# Reading a minibinder's interface with a MurR/RpiR family regulator

The target, a Streptococcus MurR/RpiR family transcriptional regulator (possibly one domain of it): IDDTLSLLHHDSLQKATNMLVKASQIVMVSAGDAYEMGETFKNRLLKIGKLVITERRNDNLYFLASVAEVTSCFILISYSGETEQVIKIADKLVERQIPAIVLTSYGDNSLAQRFDTVLHLSTREKLVDNLGNFSSLISISMLLDILYASAFNADREVHYQKRLELSRGFEKRRMSHNPIINDHDV

The starting binder, 69 residues long: MSEKEYLEEALEVLEDYKDETIDIAEELKEDGILDEETAEELKEMARERAEEFAEMIEEELEEVEEEEQ

Predicted complex (target, then binder):
């Protein structure tokens, strides 16, 4: 069984990362208990300068989808991909051509059909009914951690390139023959 | 299945997800998507997340075991 490895396509992860890096703001849309996972993600992204909006009320999220600048990126979390309130928000985003990253279970569901960038949640089934919700929360948490790590890595690369550009505009004084050597930069 | 057995299986599922995330972090590093420092941070995040969930499950398991006595 390879449902875990096949669910995280590296191309999709990189596309989602680029969307987050470019976005002027990020809006998290989730149902139920997944809201708390969005708060953790929000706090982590703040530390790398990315603004994430979380909101519990579906009517407020729908209003955000209706008024958000088109430079926003939404993250839509629905394990089934069939959550009515999430789909209503998704339809507004499609109408306004606002990009979204979908986090949903494996398979072709209503939410996944609406967007190009889909990250699939994995579930290892050793549990009976009541712990299925627990499994989806763990899966969401881990996938958001992976997405954060990818965004953090991309942010580090941007800062490194910026430093290189500044170094080219900043003339170095010639050290007495040795360079690199350079001893003093440590 | 008893409540105790449920909680014990939840701990196994949690460990599986942690190990899976650690494997993904290593795969992303090997493919050049994450640098080594970021991949190690992701592995640590997975361990911390697993510990947080495990504490909640273990507290419930202790409560169930006390009720059975």
């Amino acid at each position: 069984i390879d449902d875990t490895l096949s669910l995280l396509h590296h191309d999709s992860l990189q596309k989602a990362t680029n969307m987050l890096v470019k976005a002027s703001q990020i809006v998290m849309v989730s149902a139920g208990d997944a809201y708390e996972m969005g708060e953790t993600f929000k706090n982590r992204l703040l530390k790398i300068g990315k603004l994430v909006i979380t909101e519990r009320r579906n009517d407020n999220l729908y209003f955000l989808a209706s008024v958000a600048e088109v430079t926003s990126c939404f993250i839509l979390i629905s394990y089934s991909g069939e959550t009515e309130q999430v789909i209503k928000i998704a339809d507004k985003l499609v109408e306004r051509q606002i990009p979204a990253i979908v986090l949903t279970s494996y398979g072709d569901n209503s939410l996944a059909q609406r967007f190009d960038t889909v990250l699939h949640l994995s579930t290892r089934e050793k549990l009976v009914d009541n712990l299925g919700n627990f499994s989806s929360l763990i899966s969401i948490s881990m996938l958001l951690d992976i997405l954060y790590a990818s965004a953090f890595n991309a942010d580090r690369e941007v800062h490194y390139q910026k430093r290189l550009e500044l170094s080219r505009g900043f003339e170095k004084r010639r050290m007495s023959h040795n360079p690199i050597i350079n001893d003093h930069d440590v | 299945m008893s409540e105790k057995e449920y909680l014990e299986e939840a701990l196994e599922v949690l460990e599986d997800y942690k190990d899976e995330t650690i494997d993904i972090a290593e795969e992303l590093k090997e493919d050049g998507i994450l640098d080594e420092e970021t991949a190690e941070e992701l592995k640590e995040m997975a361990r911390e997340r697993a510990e947080e969930f495990a504490e909640m499950i273990e507290e419930e398991l202790e409560e169930v075991e006390e009720e059975e006595q």

The binder's two helices and connecting loop lie across a largely helical site. Helix 1 runs from target Leu131 and Phe134 past Ile138 and Met142 to His10. The loop meets target Asn153, and helix 2 returns past Arg156, Ala149 and Asp145. All structures and outcomes here come from computer prediction, and none has been confirmed by experiment.

## Glu37 to Val, Thr38 to Ala

What happens when helix 2 loses these polar side chains?

Predicted affinity increases, and this becomes the best design so far. Glu37 gives up a salt bridge with target Arg156, and Thr38 its hydrogen bonds to Asn153 and Arg156. Both replacements touch target Phe152, suggesting that nonpolar packing is worth more here, though their shares cannot be separated.

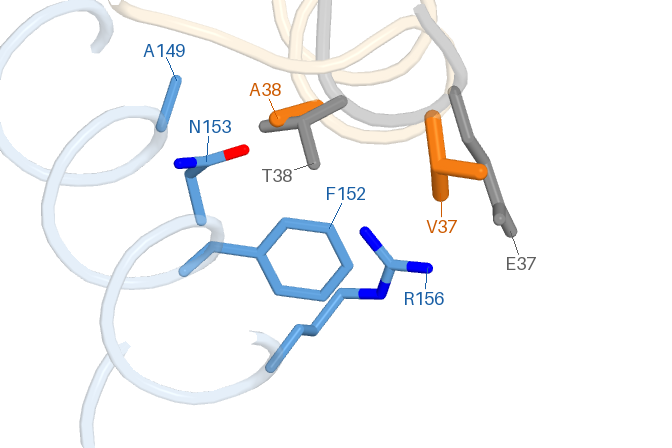
Thr38 to Ala and Glu37 to Val near target Phe152, Asn153 and Arg156, with old side chains gray, new ones orange and target residues blue. Dashes in these pictures mark polar contacts in a single prediction; the text follows the consensus of the predictions, so the two can differ.

## Glu20 to Ala, Glu27 to Pro

How does helix 1 respond to replacing these glutamates?

The mutant is expected to be a weaker binder and is set aside. Ala20 cannot keep the salt bridge to target Arg124 or the hydrogen bond to Ser122. Pro27 loses a hydrogen bond to target Ser6 and, lacking a backbone NH, may also strain the helix.

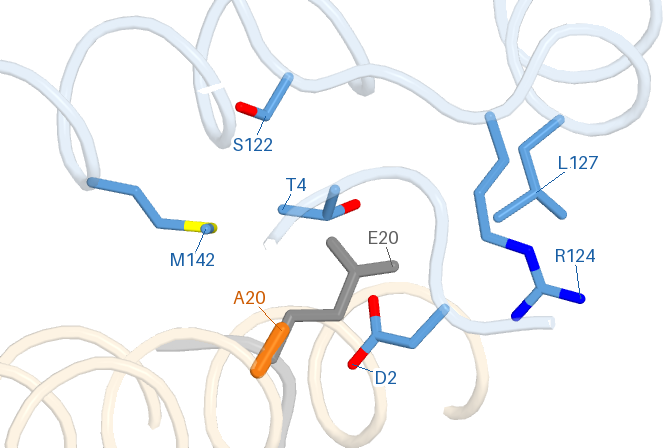
Glu20 to Ala beside target Thr4, Ser122 and Arg124.

## Ala10 to Leu, Leu42 to Asn, Arg49 to Asn

What follows from enlarging position 10 and putting asparagines in helix 2?

Predicted affinity falls sharply. The model cannot place this binder reliably, so its new contacts are unknown. Previously Ala10 touched target Phe134, Arg49 paired with Asp145, and Leu42 lay against Asp145, Ile146 and Ala149. Polar asparagine plausibly suits leucine's largely nonpolar patch poorly, but no mutation is tested alone.

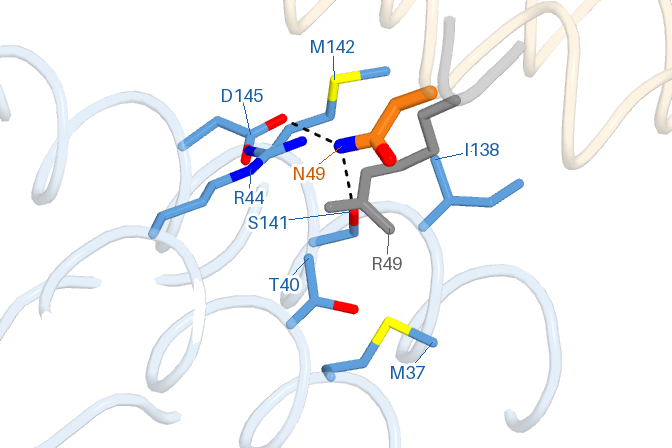
Arg49 to Asn near target Arg44, Ser141 and Asp145.

## Leu14 to Met, Ala38 to Ile

How do these nonpolar exchanges compare with the best design so far?

Predicted affinity decreases. Met14 keeps target Ile138 but leaves Phe134. Ile38 adds contacts with target Ala149 and Arg156, yet binder Val37 loses Phe152. The branched isoleucine may be crowding its neighbor, so more contacts need not mean a better fit.

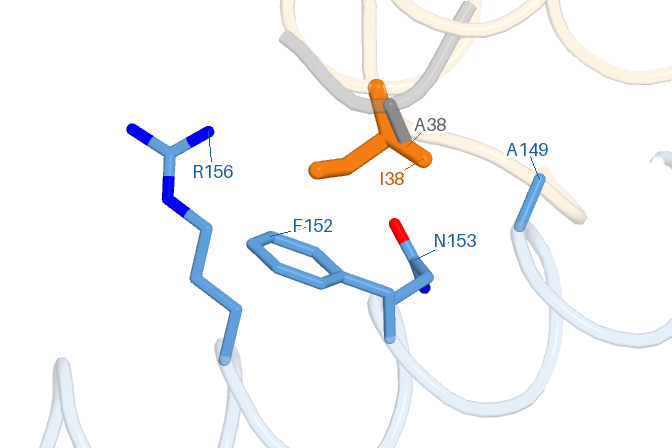
Ala38 to Ile among target Ala149, Phe152, Asn153 and Arg156.

## Glu9 to Arg, Glu27 to Gly

What does reversing one charge and removing another do?

Predicted affinity stays about level, so neither mutation is kept. Arg9 rests on target Leu131 as glutamate did, probably through the carbon chain both possess. Gly27 drops the hydrogen bond to target Ser6, which therefore seems dispensable.

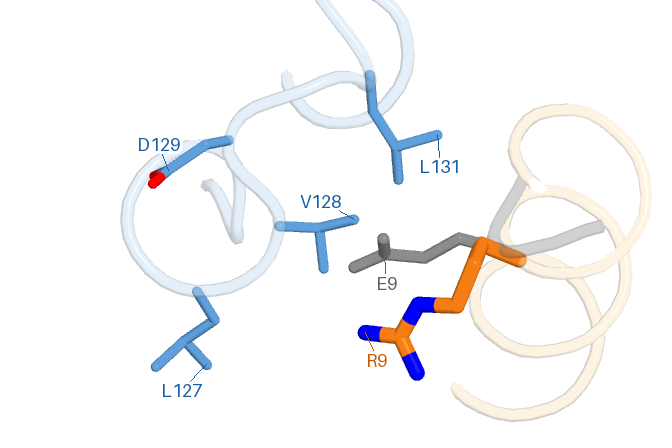
Glu9 to Arg near target Leu127 and Leu131.

## Val13 to Ile, Ile33 to Phe, Phe53 to Tyr

What comes of slightly larger side chains in both helices and the loop?

This mutant is expected to be a stronger binder and becomes the best design so far, carrying Val37 and Ala38 with it. Ile13 keeps target Leu131 and trades Leu127 for Phe134 and Ser135. Phe33 moves from target His10 to Leu13 and Ser150, retaining Gln14 and its backbone hydrogen bond to Asn153. Tyr53 keeps target Ile138 but leaves Phe134.

Binder Tyr17 also shifts a hydrogen bond from target Ser139 to Ser135. Fuller packing at positions 13 and 33 is a reasonable explanation, although the gain belongs to the combination.

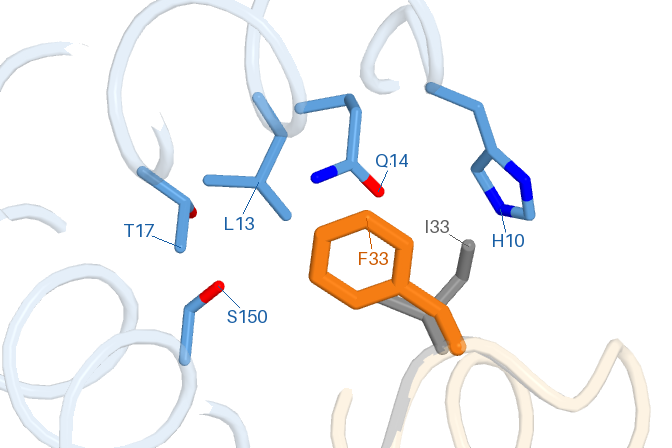
Ile33 to Phe near target His10, Leu13, Gln14 and Ser150.

## Ala10 to Met, Glu40 to Gln, Met45 to Val

How does the new best design take these substitutions?

Predicted affinity hardly moves, and they are not adopted. Met10 adds target Leu131 to its Phe134 contact, while position 40 stays clear of the target. Val45 reaches target Arg44, Asp145 and Tyr148 just as methionine did. Binder Glu41 gains a hydrogen bond to target Tyr148, while binder Tyr17 loses its bond to Ser135.

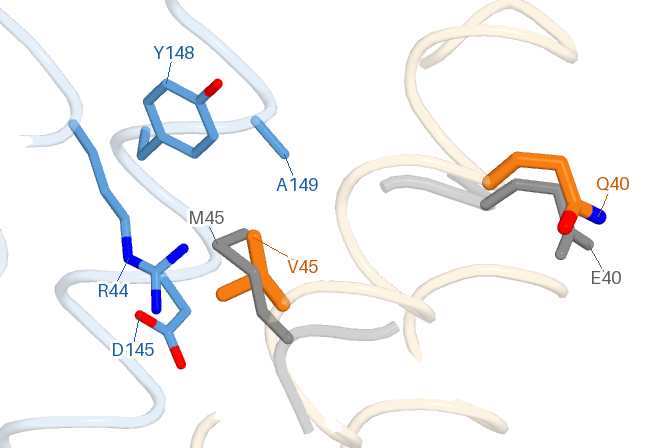
Met45 to Val and Glu40 to Gln, with target Arg44, Asp145 and Tyr148.

## Leu28 to Phe, Met45 to Val

What if Val45 is paired with a ring at position 28?

The mutant is expected to bind about as well as the best design so far. Phe28 keeps target Leu13 and adds His10, suggesting room for a larger nonpolar group. Binder Glu41 again bonds to target Tyr148, with no net benefit.

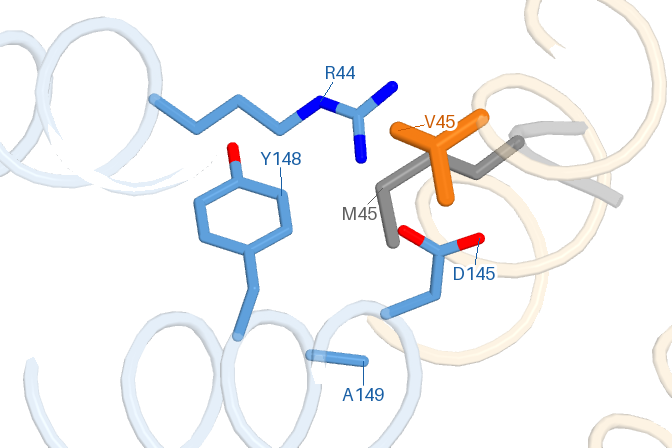
Met45 to Val facing target Arg44, Asp145 and Tyr148.

## Leu14 to Ile, Met45 to Val

And if Val45 accompanies a leucine isomer at position 14?

Again, predicted affinity is essentially unchanged. Ile14 touches target Phe134 as leucine did, and Val45 preserves methionine's contacts. A compact nonpolar side chain appears sufficient at both positions.

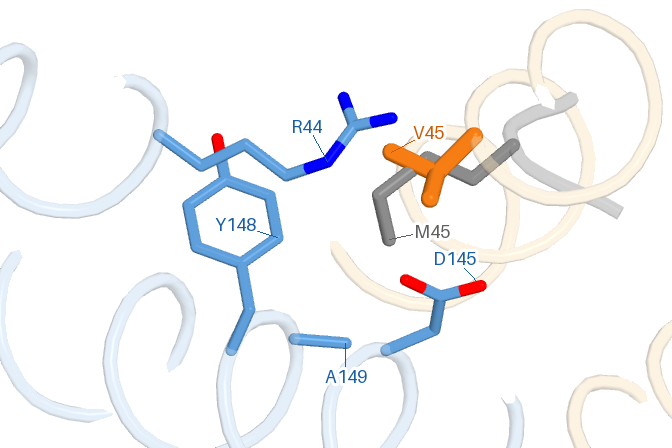
Met45 to Val beside target Asp145, Tyr148 and Ala149.

## Glu9 to Phe, Leu28 to Glu

What happens when helix 1 loses a charge in one place and gains one in another?

A much weaker binder is predicted. Phe9 still touches target Leu131, but Glu28 abandons Leu13 and hydrogen-bonds to His10. Since leucine and phenylalanine both serve at position 28, replacing nonpolar packing with a carboxylate is the likelier cause, though Phe9 may contribute.

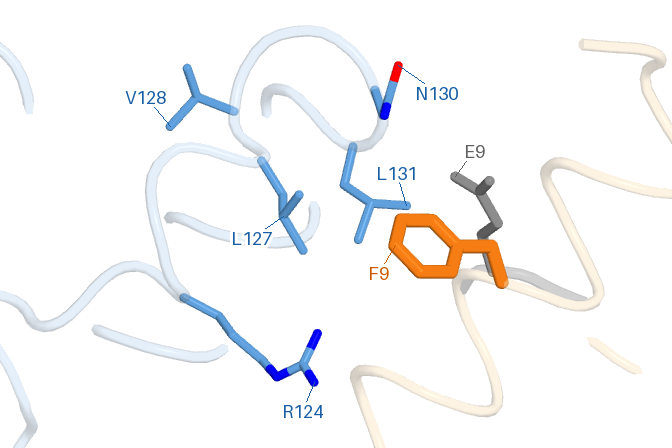
Glu9 to Phe near target Leu127 and Leu131.

## Ala10 to Met, Glu12 to Val, Leu28 to Phe

What is the effect of a more hydrophobic helix 1?

There is no appreciable change in predicted affinity. Met10 stays on target Phe134, Phe28 covers His10 and Leu13, and Val12, like the glutamate before it, makes no lasting contact. The extra nonpolar surface apparently adds little.

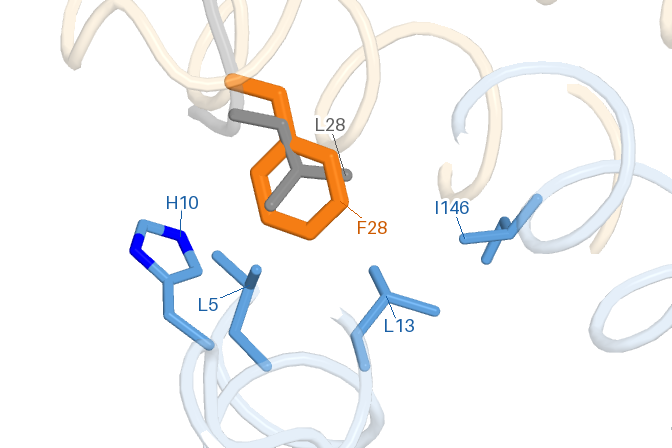
Leu28 to Phe beside target His10 and Leu13.

## Ala10 to Met, Leu14 to Met, Ile24 to Asp

How do these methionines fare alongside an aspartate?

Predicted affinity decreases, even though the methionines add contacts with target Leu131 and Ile138, and binder Glu12 and Asp16 form salt bridges with target Lys126. Asp24 keeps target Leu5 but loses Ile146, and binder Leu28 leaves target Leu13. A charge on this greasy patch is probably unfavorable, but Met14 has now appeared in two setbacks and may share responsibility.

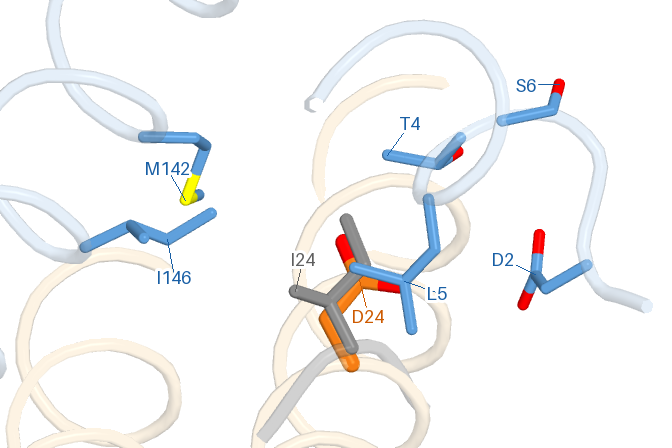
Ile24 to Asp near target Leu5, Met142 and Ile146.

## Tyr6 to Phe, Ile13 to Ala, Ala38 to Thr

What results from trimming helix 1 and restoring threonine at position 38?

Predicted affinity drops steeply. Phe6 loses target Asn130, and Ala13 touches only Leu127 in place of Leu131, Phe134 and Ser135. Thr38 recovers its hydrogen bond to target Asn153, but binder Val37 loses Phe152, as it did beside Ile38. Position 13 seems to need bulk and position 38 to lack room for it, though the effects are entangled.

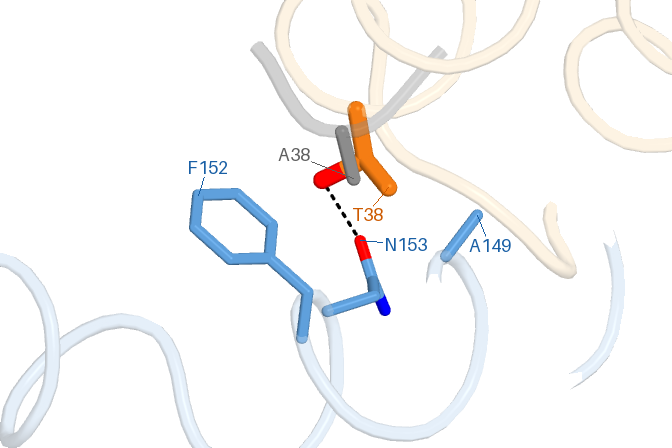
Ala38 to Thr against target Ala149, Phe152 and Asn153.

## Ala10 to Gln, Asp31 to Thr, Arg49 to Gly

How much do these positions matter?

The mutant is expected to bind about as strongly as the best design so far. Gln10 still meets target Phe134, Thr31 loses the hydrogen bond to His10, and Gly49 gives up the salt bridge to Asp145. Arg49 also sat near the like-charged target Arg44, so attraction and repulsion may have cancelled. This points toward Asn42 or Leu10 in the earlier collapse that included Asn49.

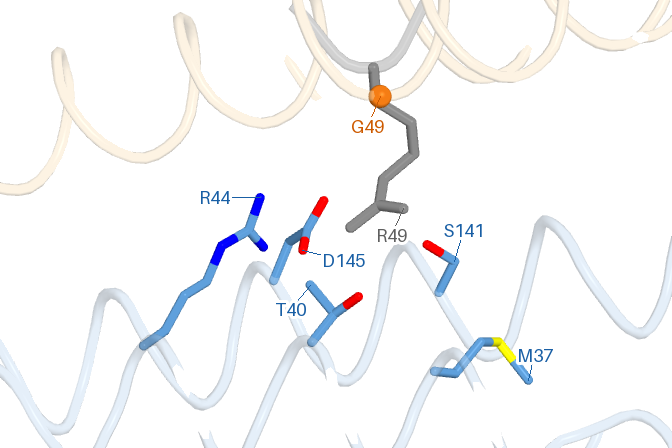
Arg49 to Gly near target Arg44, Ser141 and Asp145.

## Tyr17 to Phe, Glu27 to Pro, Glu41 to Trp

What do a phenylalanine, a proline and a tryptophan do together?

The predicted loss of affinity is large. Phe17 retains packing on target Ile138 and Ser139 but cannot hydrogen-bond to Ser122 or Ser135. The Ser135 bond also vanishes in neutral mutants, so its loss alone is an unlikely cause. Trp41 shifts from target Phe152 to Tyr148. Pro27 may distort helix 1, since binder Ile24 and Leu28 lose target Ile146 and Leu13.

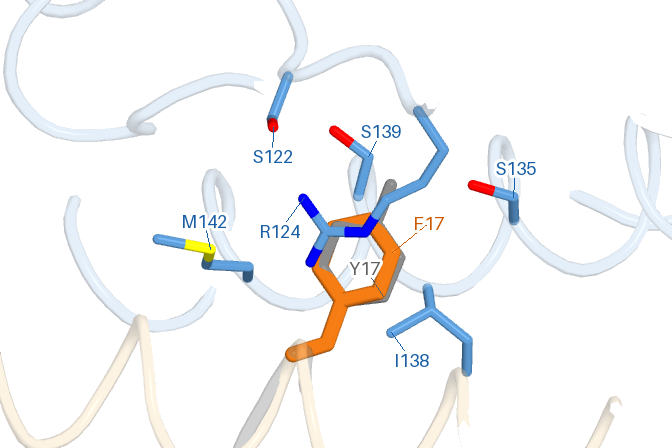
Tyr17 to Phe among target Ser122, Ser135, Ile138 and Ser139.

## Glu27 to Leu, Leu42 to Val, Met45 to Trp

What follows when helix 2's side chains are resized and position 27 turns nonpolar?

This mutant is expected to be a far weaker binder. Leu27 picks up target Leu5, and Trp45 keeps methionine's partners, but the shorter Val42 holds only Ile146, losing Asp145 and Ala149. Distant contacts with target Asn130, Leu131 and Phe134 also disappear, hinting that the binder sits differently. Both replacements of Leu42 accompany large losses, though neither is isolated.

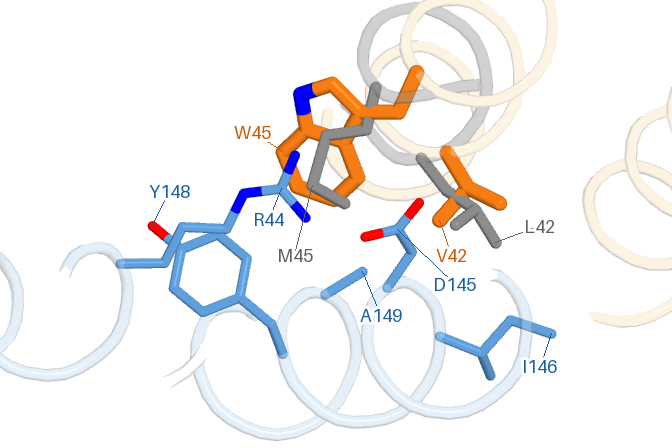
Met45 to Trp and Leu42 to Val near target Asp145, Ile146, Tyr148 and Ala149.

## Thr21 to Tyr, Glu27 to Leu

What happens with a large ring in the middle of helix 1, together with Leu27?

Predicted affinity decreases greatly. Tyr21 adds target Thr4 and Ile146 to its Met142 contact, but binder Ile13 loses target Phe134 and binder Glu20 loses Met142. The ring may wedge the helix out of place. Leu27 again touches target Leu5 and again accompanies a large loss, which that contact does not explain.

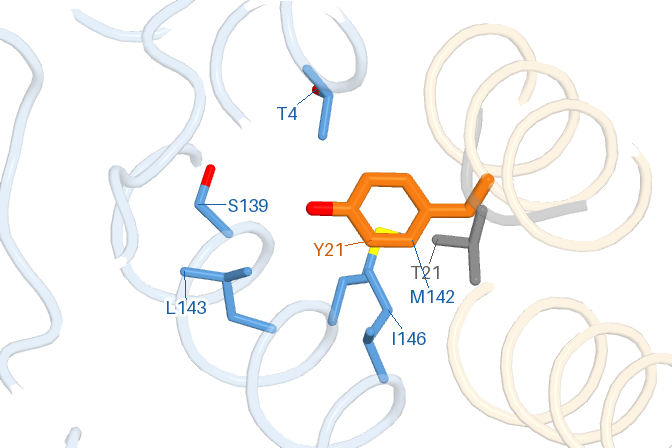
Thr21 to Tyr near target Thr4, Met142 and Ile146.

## The resulting design

The best design overall combines Val13 to Ile, Ile33 to Phe, Glu37 to Val, Thr38 to Ala and Phe53 to Tyr. It is expected to be a stronger binder than the starting design, and its interface is modelled with confidence.

Its sequence: MSEKEYLEEALEILEDYKDETIDIAEELKEDGFLDEVAAEELKEMARERAEEYAEMIEEELEEVEEEEQ

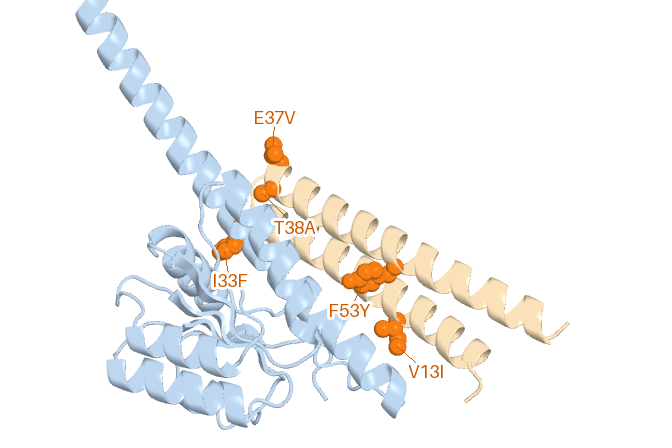
The whole final complex, with the target pale blue, the binder pale orange and side chains that differ from the start as orange spheres.

## What this target wants

The predictions favor well-fitted nonpolar packing along the site, with the caveat that every mutation was judged in combination. In helix 1, they favor Ile13 against target Leu131 and Phe134, Ile24 against Leu5 and Ile146, and leucine or phenylalanine at position 28 against target Leu13. Between these, the preferred design keeps Tyr17 bonded to target Ser122, Glu20 paired with Arg124, and a small Thr21 on Met142.

Further along the binder, the predictions favor Phe33 by target Leu13 and Gln14, Val37 and a small Ala38 against Phe152, and a full-length Leu42 on Ile146 and Ala149. Tyr53, on target Ile138, comes with one of the improvements. Binder positions 10, 12, 31, 40 and 49 accept some variation, as does position 45 with valine.

The predictions argue against acidic residues at binder positions 24 and 28, shrinking positions 13 or 42, enlarging positions 21 or 38, methionine at position 14, and proline or leucine at position 27. Extra contacts seem to help only when the neighboring packing stays in place.